A phenylalanine on an exposed edge strand, with arginines crowded along one side, marked this site on the protein component of bacterial ribonuclease P. The design set against it was a minibinder of 66 residues. All structures and outcomes here were predicted by computation, and none was measured in a laboratory.

Target sequence: MRRQLRLRRRTDFDAVFQRGKLLSNRMLVLRSLPNQLPHNRYGFTTSKRLGNAVVRNRVRRRLREGIRSLQARPGWDVVVSARIAAAQADFHQLKTAVANLFARAGILAKDPDASGGEKLP

Starting binder: MEIIVIPSKDPNYVYVFVELKDPELEKKEPEIAQFLRKKVKRSELDEFIARVRAAKSNDELEDVFQ

Modelled complex:
């Protein structure tokens, strides 16, 4: 059985846009949908409105780094679209914006060391 | 090349998405994909798609989506 590691197919992308939960903040729009796979798939979208190529590449790199820094629960297809304000954000602001949406979407994993073991008085 | 077309709220427009491929990043982060997005008039869609298919590099794709 072939594993799909990336959001590539039109039908998967369409499902996220048509049936996904939509959340936003000043910098980003997030759509998320359970995918019934043992892993997550992520897509970023950017447009020329963000600025020149240097600015767009900076936003893409920072979004990738922001997602990599988070511990996400498996089984989600997630598309993040950058709004114009993302072009003006520093890395800390953008990372916080990603974390905000992931938390609100219920995608963040619990700390694997903390679950159940930290209930001692 | 996968070209994704999704309806917009305005029936005269669609959104078009194309992946910006980067083999080195795909190797490191296979679960993450980057897309260009543009809202395109439905009447201009065929010409836009032809321009997308003619692009030979990420830089050319970015220019088409301008």
């Amino acid at each position: 059985m072939r594993r799909q590691l990336r959001l590539r197919r039109r039908t998967d992308f369409d499902a996220v846009f048509q049936r996904g939960k939509l959340l936003s903040n000043r910098m980003l729009v997030l759509r998320s949908l359970p995918n019934q796979l043992p892993h997550n798939r992520y897509g970023f979208t950017t447009s020329k409105r963000l600025g020149n190529a240097v600015v767009r590449n900076r936003v893409r790199r920072r979004l990738r780094e922001g997602i990599r820094s988070l511990q996400a629960r498996p089984g989600w297809d997630v598309v993040v679209s950058a709004r114009i304000a993302a072009a003006q954000a520093d890395f800390h602001q953008l990372k916080t914006a990603v974390a905000n949406l992931f938390a609100r979407a219920g995608i963040l994993a619990k700390d694997p060391d903390a679950s159940g073991g930290e209930k001692l008085p | 090349m996968e070209i994704i077309v999704i309806p917009s709220k305005d029936p005269n427009y669609v959104y078009v998405f194309v992946e910006l491929k980067d083999p080195e990043l795909e190797k490191k982060e296979p679960e993450i994909a980057q897309f260009l997005r543009k809202k395109v008039k439905r009447s201009e869609l065929d010409e836009f798609i032809a321009r997308v298919r003619a692009a030979k590099s990420n830089d050319e794709l970015e220019d088409v989506f301008q």

That phenylalanine was the target's F44. The binder's third strand paired with the target's backbone from Y42 to T46, while its first two strands lay against the target's F13 and F17. Binder glutamates met the target's R6, R8, R56, R60, R64 and R68. Every substitution below was in the binder, and each variant was built on and compared with the running best, initially the starting design.

The first variant combined V5E and E62W. V5, in the first strand, grazed the target's R10, and E62, in the third helix, formed salt bridges with the target's R56 and R60. It scored below the starting design. E5 found no steady partner, and W62 lay against the target's R56 without compensating its charge, which may have contributed to the drop.

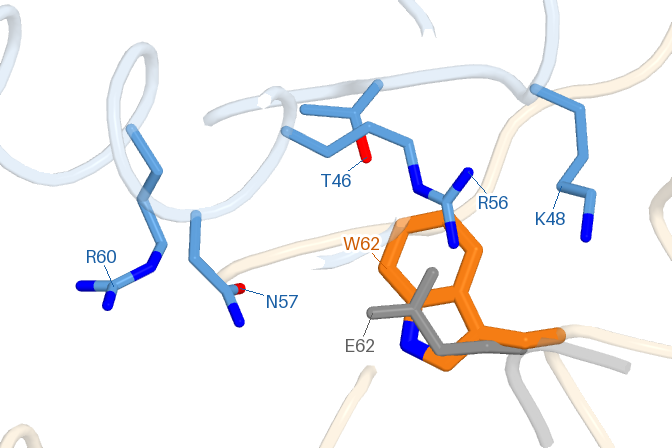
E62W beside the target's R56 and R60, with the old side chain gray, the new one orange and target residues blue. Only one of the repeated predictions is pictured each time, with dashes for its possible hydrogen bonds; a bond that most other predictions lack is treated as absent in the text.

V5A, E19D and Q34N each shortened a side chain. Besides V5's light contact, second-strand E19 had a salt bridge to the target's R6, and third-strand Q34 touched the target's F44 and hydrogen-bonded to its R64. Predicted binding was weaker. A5 remained peripheral, D19 hardly reached the target's R6, and N34 only rested on the target's R60. The shorter polar groups probably fell short of their old partners.

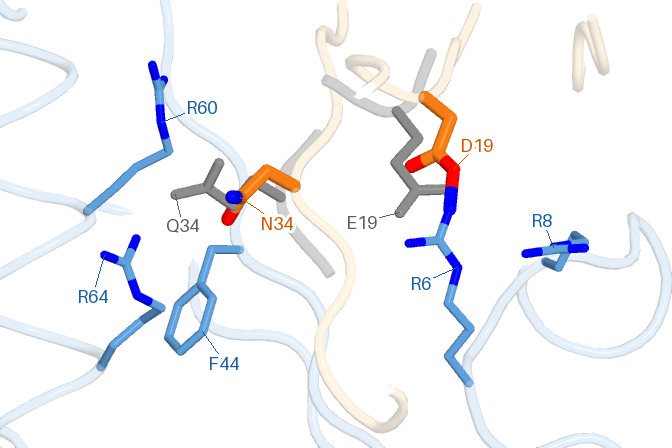
Q34N and E19D with the target's R6, F44, R60 and R64.

A33Q, E62L and F65I came next. A33 paired through its backbone with the target's Y42 and F44, E62 held its salt bridges, and F65, in the third helix, brushed the target's K48. The variant scored far below the running best. It could not be placed reliably on the target, leaving no contacts to interpret. Glutamine may have fitted poorly in the paired strand, but the effects were inseparable.

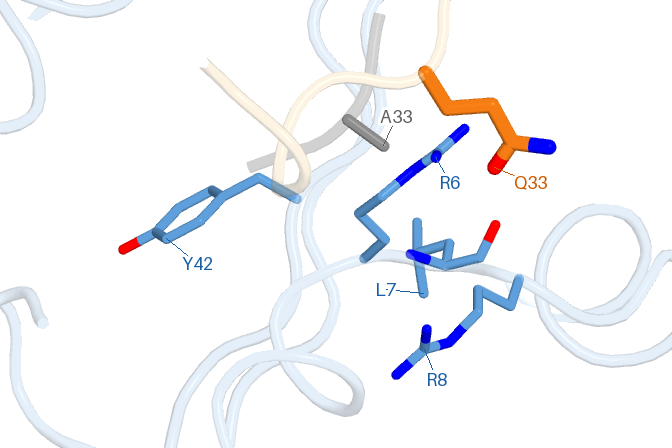
A33Q near the target's R6, L7, R8 and Y42.

E31N and Q66N altered two loop positions. E31 lay against the target's Y42 and shared backbone hydrogen bonds with it, while terminal Q66 skimmed the target's K48. The pair was computed to be favorable and became the running best. N31 kept the old contacts and added a hydrogen bond to the backbone of the target's N40, plausibly securing the end of the pairing. N66 made only light contacts, though neither change was tested alone.

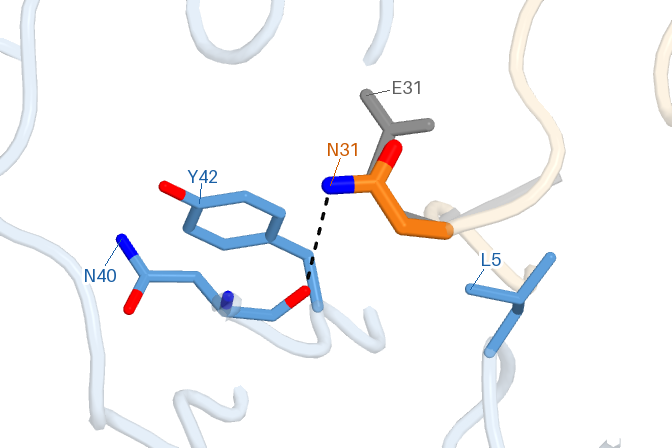
E31N with the target's L5, N40 and Y42.

R37P was tried with E62H. Third-strand R37 hydrogen-bonded to the target's T45, S47 and A82 and paired with the backbone of its T46; E62 bridged the target's R56 and R60. Predicted binding was much weaker, and no dependable pose emerged. Proline lacks a backbone NH and may have disrupted the strand pairing, while histidine also removed a negative charge.

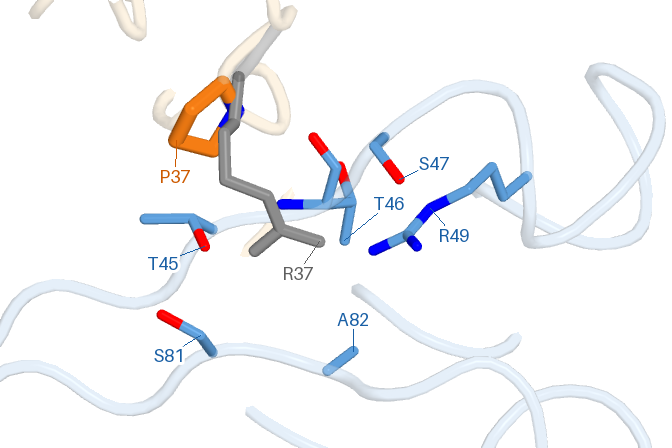
R37P near the target's T45, T46 and S47, with the variant overlaid on the earlier design's pose.

A33T, L36V and R37F all fell in the third strand. A33 offered backbone pairing, L36 lightly touched the target's T46 and R60, and R37 made the hydrogen bonds just described. This variant scored above the running best and replaced it. T33 kept the pairing, packed against the target's L7 and hydrogen-bonded to that residue's backbone. V36 stayed marginal, and F37 settled on the target's F17 and T45. Added packing and the preference of β-branched residues for strands may both have helped.

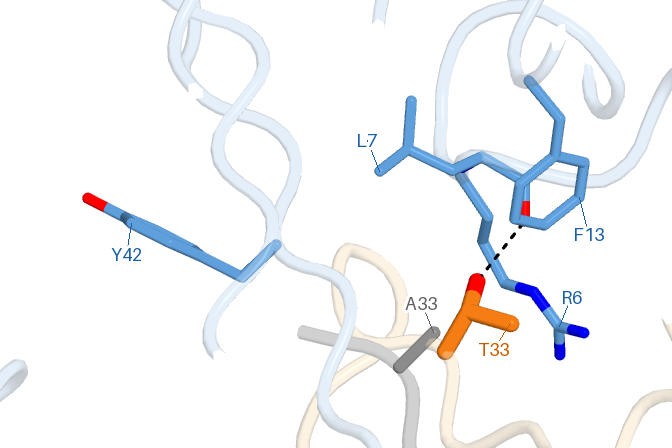
A33T among the target's R6, L7, F13 and Y42.

The next variant carried I4Q and E19Y. First-strand I4 lay against the target's R9, R10 and F13, and E19 paired with the target's R6. It was computed to be strongly unfavorable. Q4 hydrogen-bonded to the backbone of the target's R8 and R10 but left its F13, and Y19 rested on the target's R8. The binder's E26 also lost its salt bridge to the target's R6. The new hydrogen bonds apparently could not replace nonpolar packing and charge pairing.

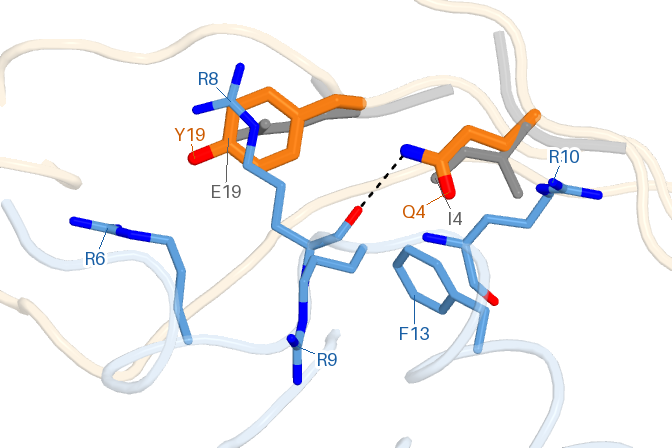
I4Q and E19Y with the target's R6, R8, R10 and F13.

F17I was combined with Q34E. The binder's F17, in the second strand, touched the target's F13 and F17, while Q34 lay on the target's R60 and hydrogen-bonded to its R64. Predicted binding was stronger, and both substitutions were carried forward. I17 retained both aromatic partners, and the binder's I6 and Y15 gained contact with the target's F17. E34 formed salt bridges with both arginines. Either the repacking or the added charge could have accounted for the gain.

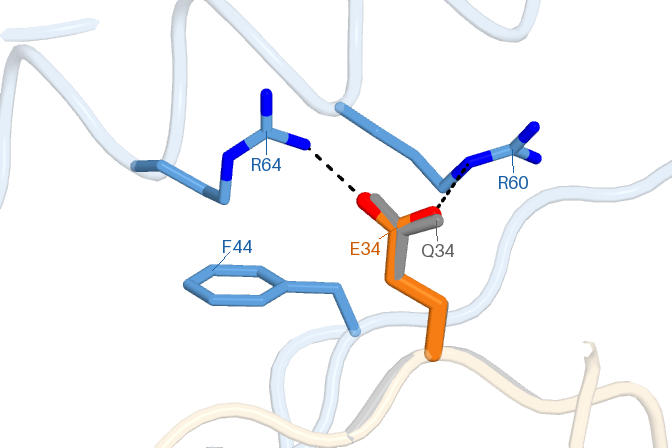
Q34E with the target's F44, R60 and R64.

I6W and E19V followed. First-strand I6 touched the target's D14 and F17, and E19 now bridged the target's R6 and R8. The result scored below the running best. W6 spread over the target's R10, F13, D14 and F17, hydrogen-bonding to the aspartate, and V19 touched the target's F13. However, the E19 salt bridges were gone, and the binder's Y15 and I17 left the target's F17. Tryptophan may simply have displaced its neighbors.

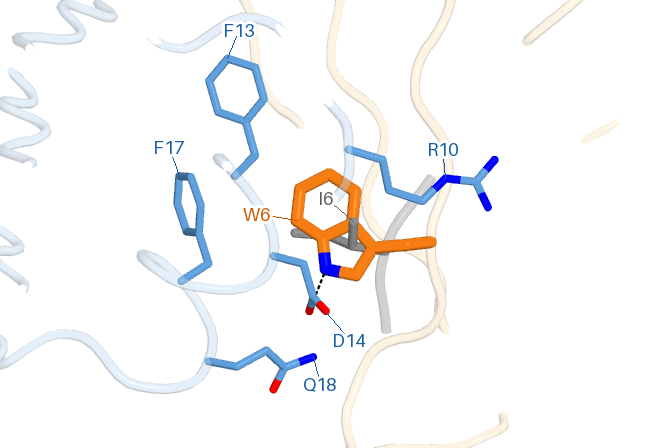
I6W against the target's R10, F13, D14 and F17.

I32Y and F37S changed opposite ends of the third strand, where I32 touched the target's F44 and R64, and F37 covered the target's F17 and T45. Predicted binding was essentially unchanged, so neither was kept. Y32 added contacts with the target's Y42 and R6, whereas S37 scarcely reached the target's T45. A gain may have offset a loss, or neither change mattered much.

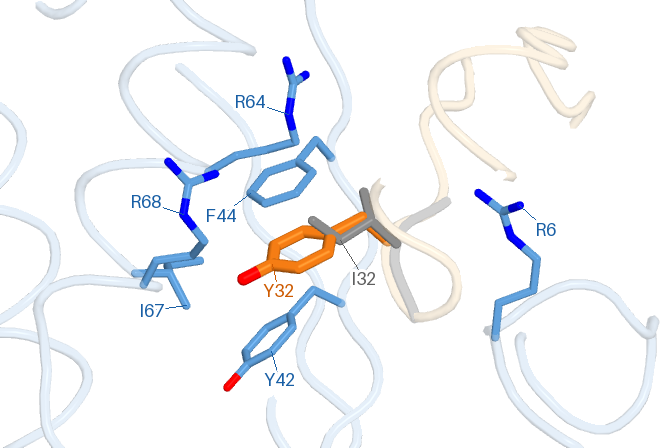
I32Y with the target's R6, Y42, F44 and R64.

I6K, E26Q and F35L were made together. I6 touched the target's D14 and F17, and E26, in the first helix, bridged the target's R6 and R8. Third-strand F35 nestled among the target's F13, F17, G43, F44, T45 and V79. The variant scored far below the running best. K6 gained a salt bridge to the target's D14, but Q26 lost both of its predecessor's, and L35 no longer packed on the target's G43, F44 or V79. Poorer filling of this hollow and lost charge pairing were both plausible causes.

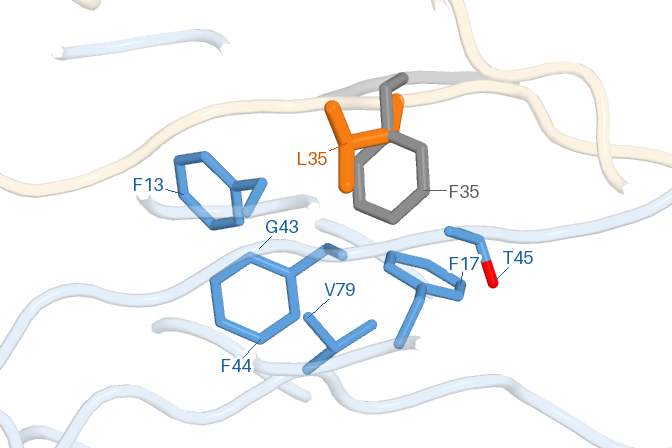
F35L amid the target's F13, F17, G43, F44, T45 and V79.

Another variant joined E26D, T33E and E34L. E26 bridged the target's R6 and R8, T33 packed and hydrogen-bonded at the target's L7, and E34 bridged the target's R60 and R64. Predicted binding was much weaker. D26 kept only the target's R6, and E33 traded its hydrogen bond for a salt bridge to the target's R8. L34 touched the target's F44 and R60, while the binder's E19 lost the target's R6. Rearranged charge pairs and lost polar contacts probably shared responsibility.

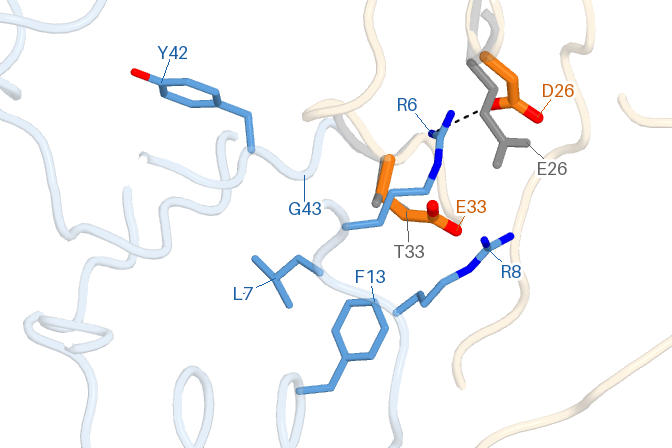
T33E and E26D near the target's R6, L7 and R8.

E29R, D59V and N66S were then introduced. Loop residue E29 bridged the target's R64 and R68, third-helix D59 grazed the target's A53, and N66 now touched the target's S47 and hydrogen-bonded to the backbone of its K48. The variant scored level with the running best, which stayed. R29 lay against the like-charged R68 of the target, and V59 and S66 made little contact. The contacts did not explain this tolerance.

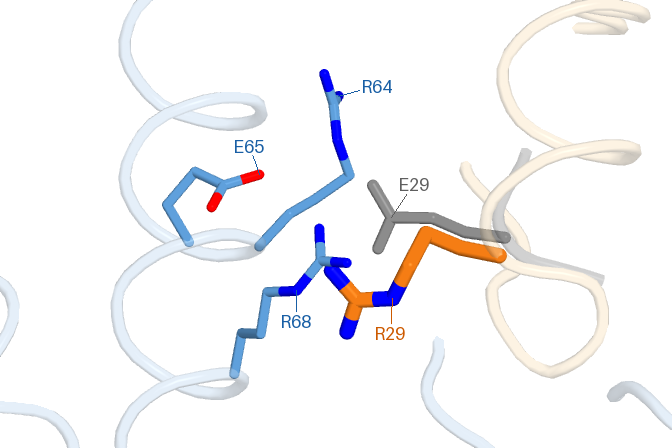
E29R beside the target's R64, E65 and R68.

I32F and E62F placed rings where I32 had touched the target's F44 and R64, and where E62 had bridged the target's R56 and R60. They were computed to be unfavorable. F32 extended to the target's Y42 and I67, and F62 lay on the target's T46 and R56. The binder's E34 also lost its salt bridge to the target's R64, so the extra packing may have come at the expense of charge pairing.

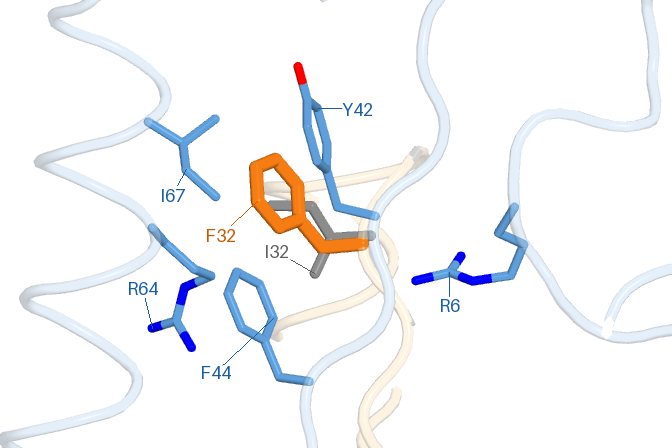
I32F with the target's Y42, F44, R64 and I67.

E29K and E34R reversed two charges. E29 had paired with the target's R64 and R68, and E34 with the target's R60 and R64. Predicted binding was far weaker, with no trustworthy placement of the binder. Since arginine at position 29 had been tolerated, the likely trouble was arginine at 34 or the double reversal beside the target's R64.

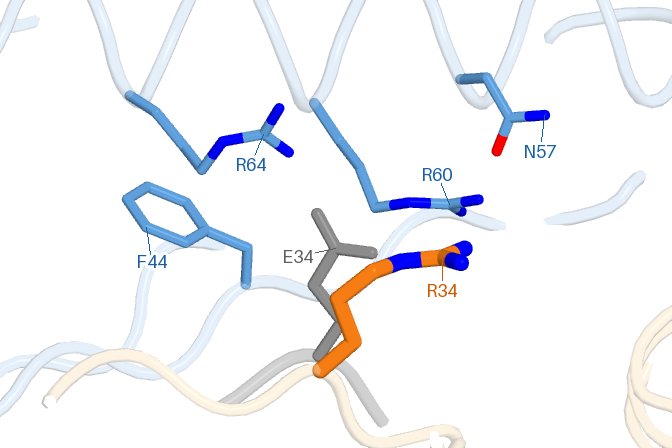
E34R near the target's F44, R60 and R64, with the variant overlaid on the earlier design's pose.

L25F accompanied N31Q. First-helix L25 rested on the target's R64, and N31 hydrogen-bonded to the backbone of the target's N40 and Y42. The pair was computed to be neutral and was not retained. F25 and Q31 preserved those contacts, with Q31 also reaching the target's H39, which suggested room for larger side chains.

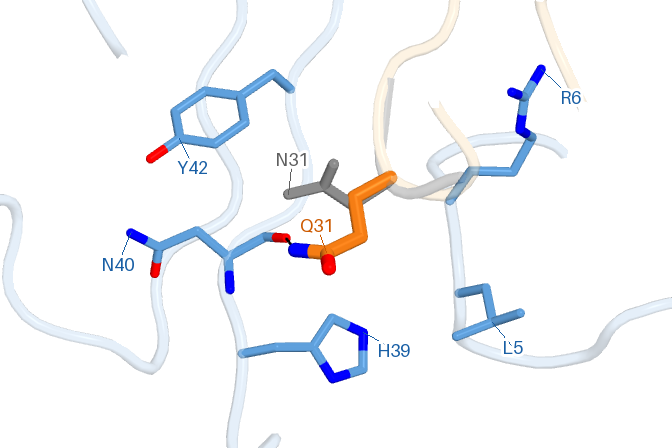
N31Q beside the target's H39, N40 and Y42.

T33I and E62L replaced the threonine at the target's L7 and the glutamate at the target's R56 and R60. Predicted binding stayed about the same, and so did the running best. I33 kept the strand pairing and touched the target's L7 and R8, while L62 lay along the target's T46, S47 and K48. Neither the threonine hydroxyl nor the charge at 62 seemed essential, and leucine alone probably had not caused the earlier loss of the pose.

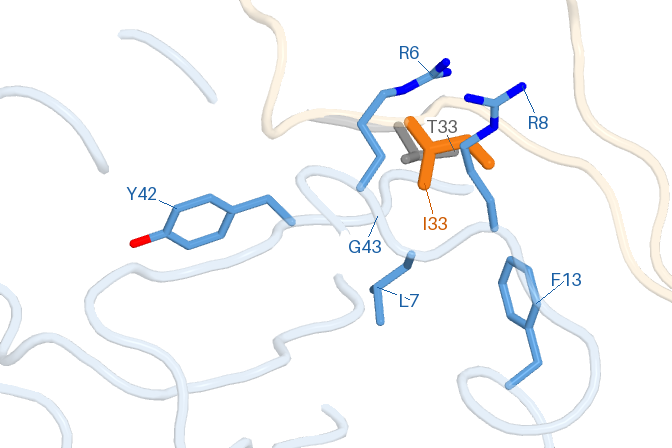
T33I with the target's L7, R8 and Y42.

L20K was paired with E34K. Loop residue L20 brushed the target's R60, and E34 bridged the target's R60 and R64. The variant scored on a par with the running best and was set aside. K20 approached the target's R56 and K34 lay on the target's R60, both like-charge encounters. The contacts offered no explanation, but the result showed that position 34 did not strictly require an acid.

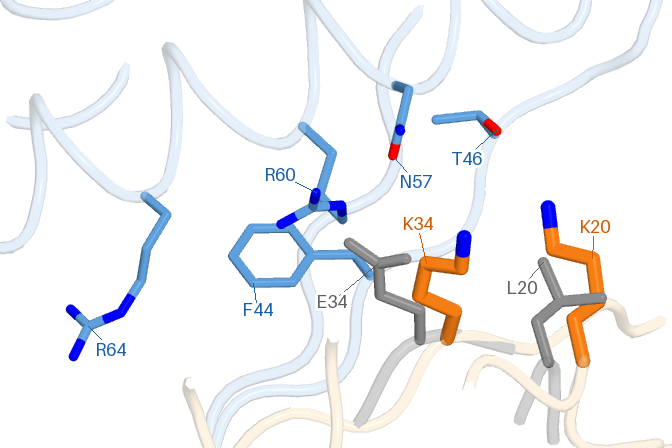
E34K and L20K near the target's F44, R60 and R64.

P30L and N66Y altered loops. P30 skimmed the target's L5 and R6, and N66 held the target's S47 and K48. The variant scored below the running best. L30 made a backbone hydrogen bond to the target's R6, and Y66 hydrogen-bonded to the target's T46 and touched its R49. The binder's D63 gained a salt bridge to that arginine, but E19 lost its own to the target's R6. Removing proline may have loosened the loop.

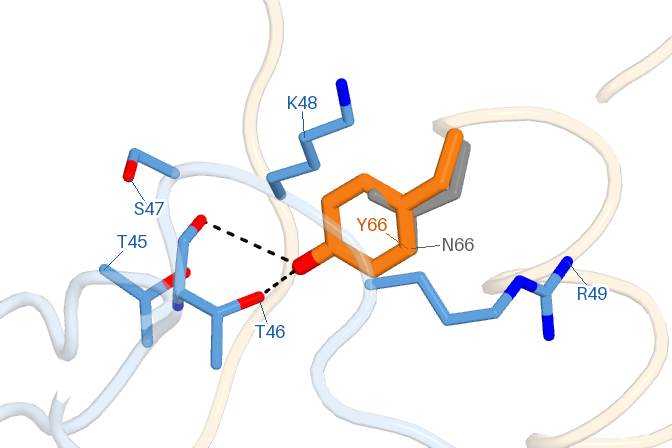
N66Y near the target's T46, K48 and R49.

The overall best carried F17I, E31N, A33T, Q34E, L36V, R37F and Q66N. It scored far above the starting design, with a confidently predicted interface.

Final binder: MEIIVIPSKDPNYVYVIVELKDPELEKKEPNITEFVFKKVKRSELDEFIARVRAAKSNDELEDVFN

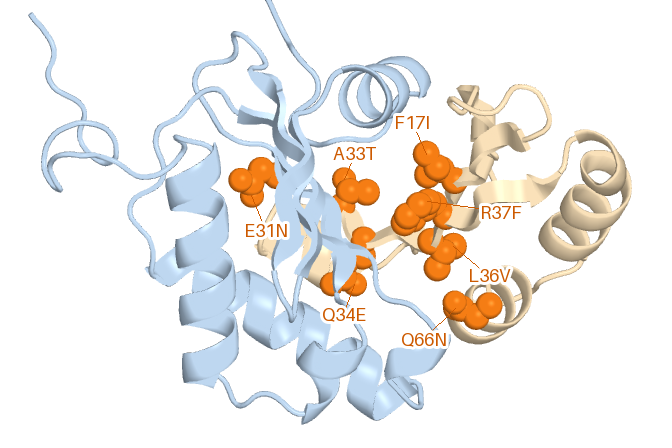
The final complex, with the target pale blue, the binder pale orange and side chains that differ from the start as orange spheres.

The predictions favored a binder strand paired with the target's Y42 to F44, with an amide side chain at binder position 31 and a β-branched one at 33. They favored phenylalanine at binder position 35, in the hollow by the target's F13, F17 and V79, and isoleucines at 4, 6 and 17 over the target's aromatic patch. Phenylalanine at 37 extended this cover but appeared replaceable.

Around that core, the predictions favored glutamates at binder positions 19 and 26, facing the target's R6 and R8; every variant that replaced either scored lower, though always alongside other changes. Glutamates at 29, 34 and 62 suited the target's other arginines, yet each could be replaced in some combination. The changes to avoid, again judged from combined substitutions, were proline in the pairing strand, glutamine or glutamate at 33, polar or smaller side chains in the nonpolar core, aromatic rings at 62, and reversing the charges at 29 and 34 together.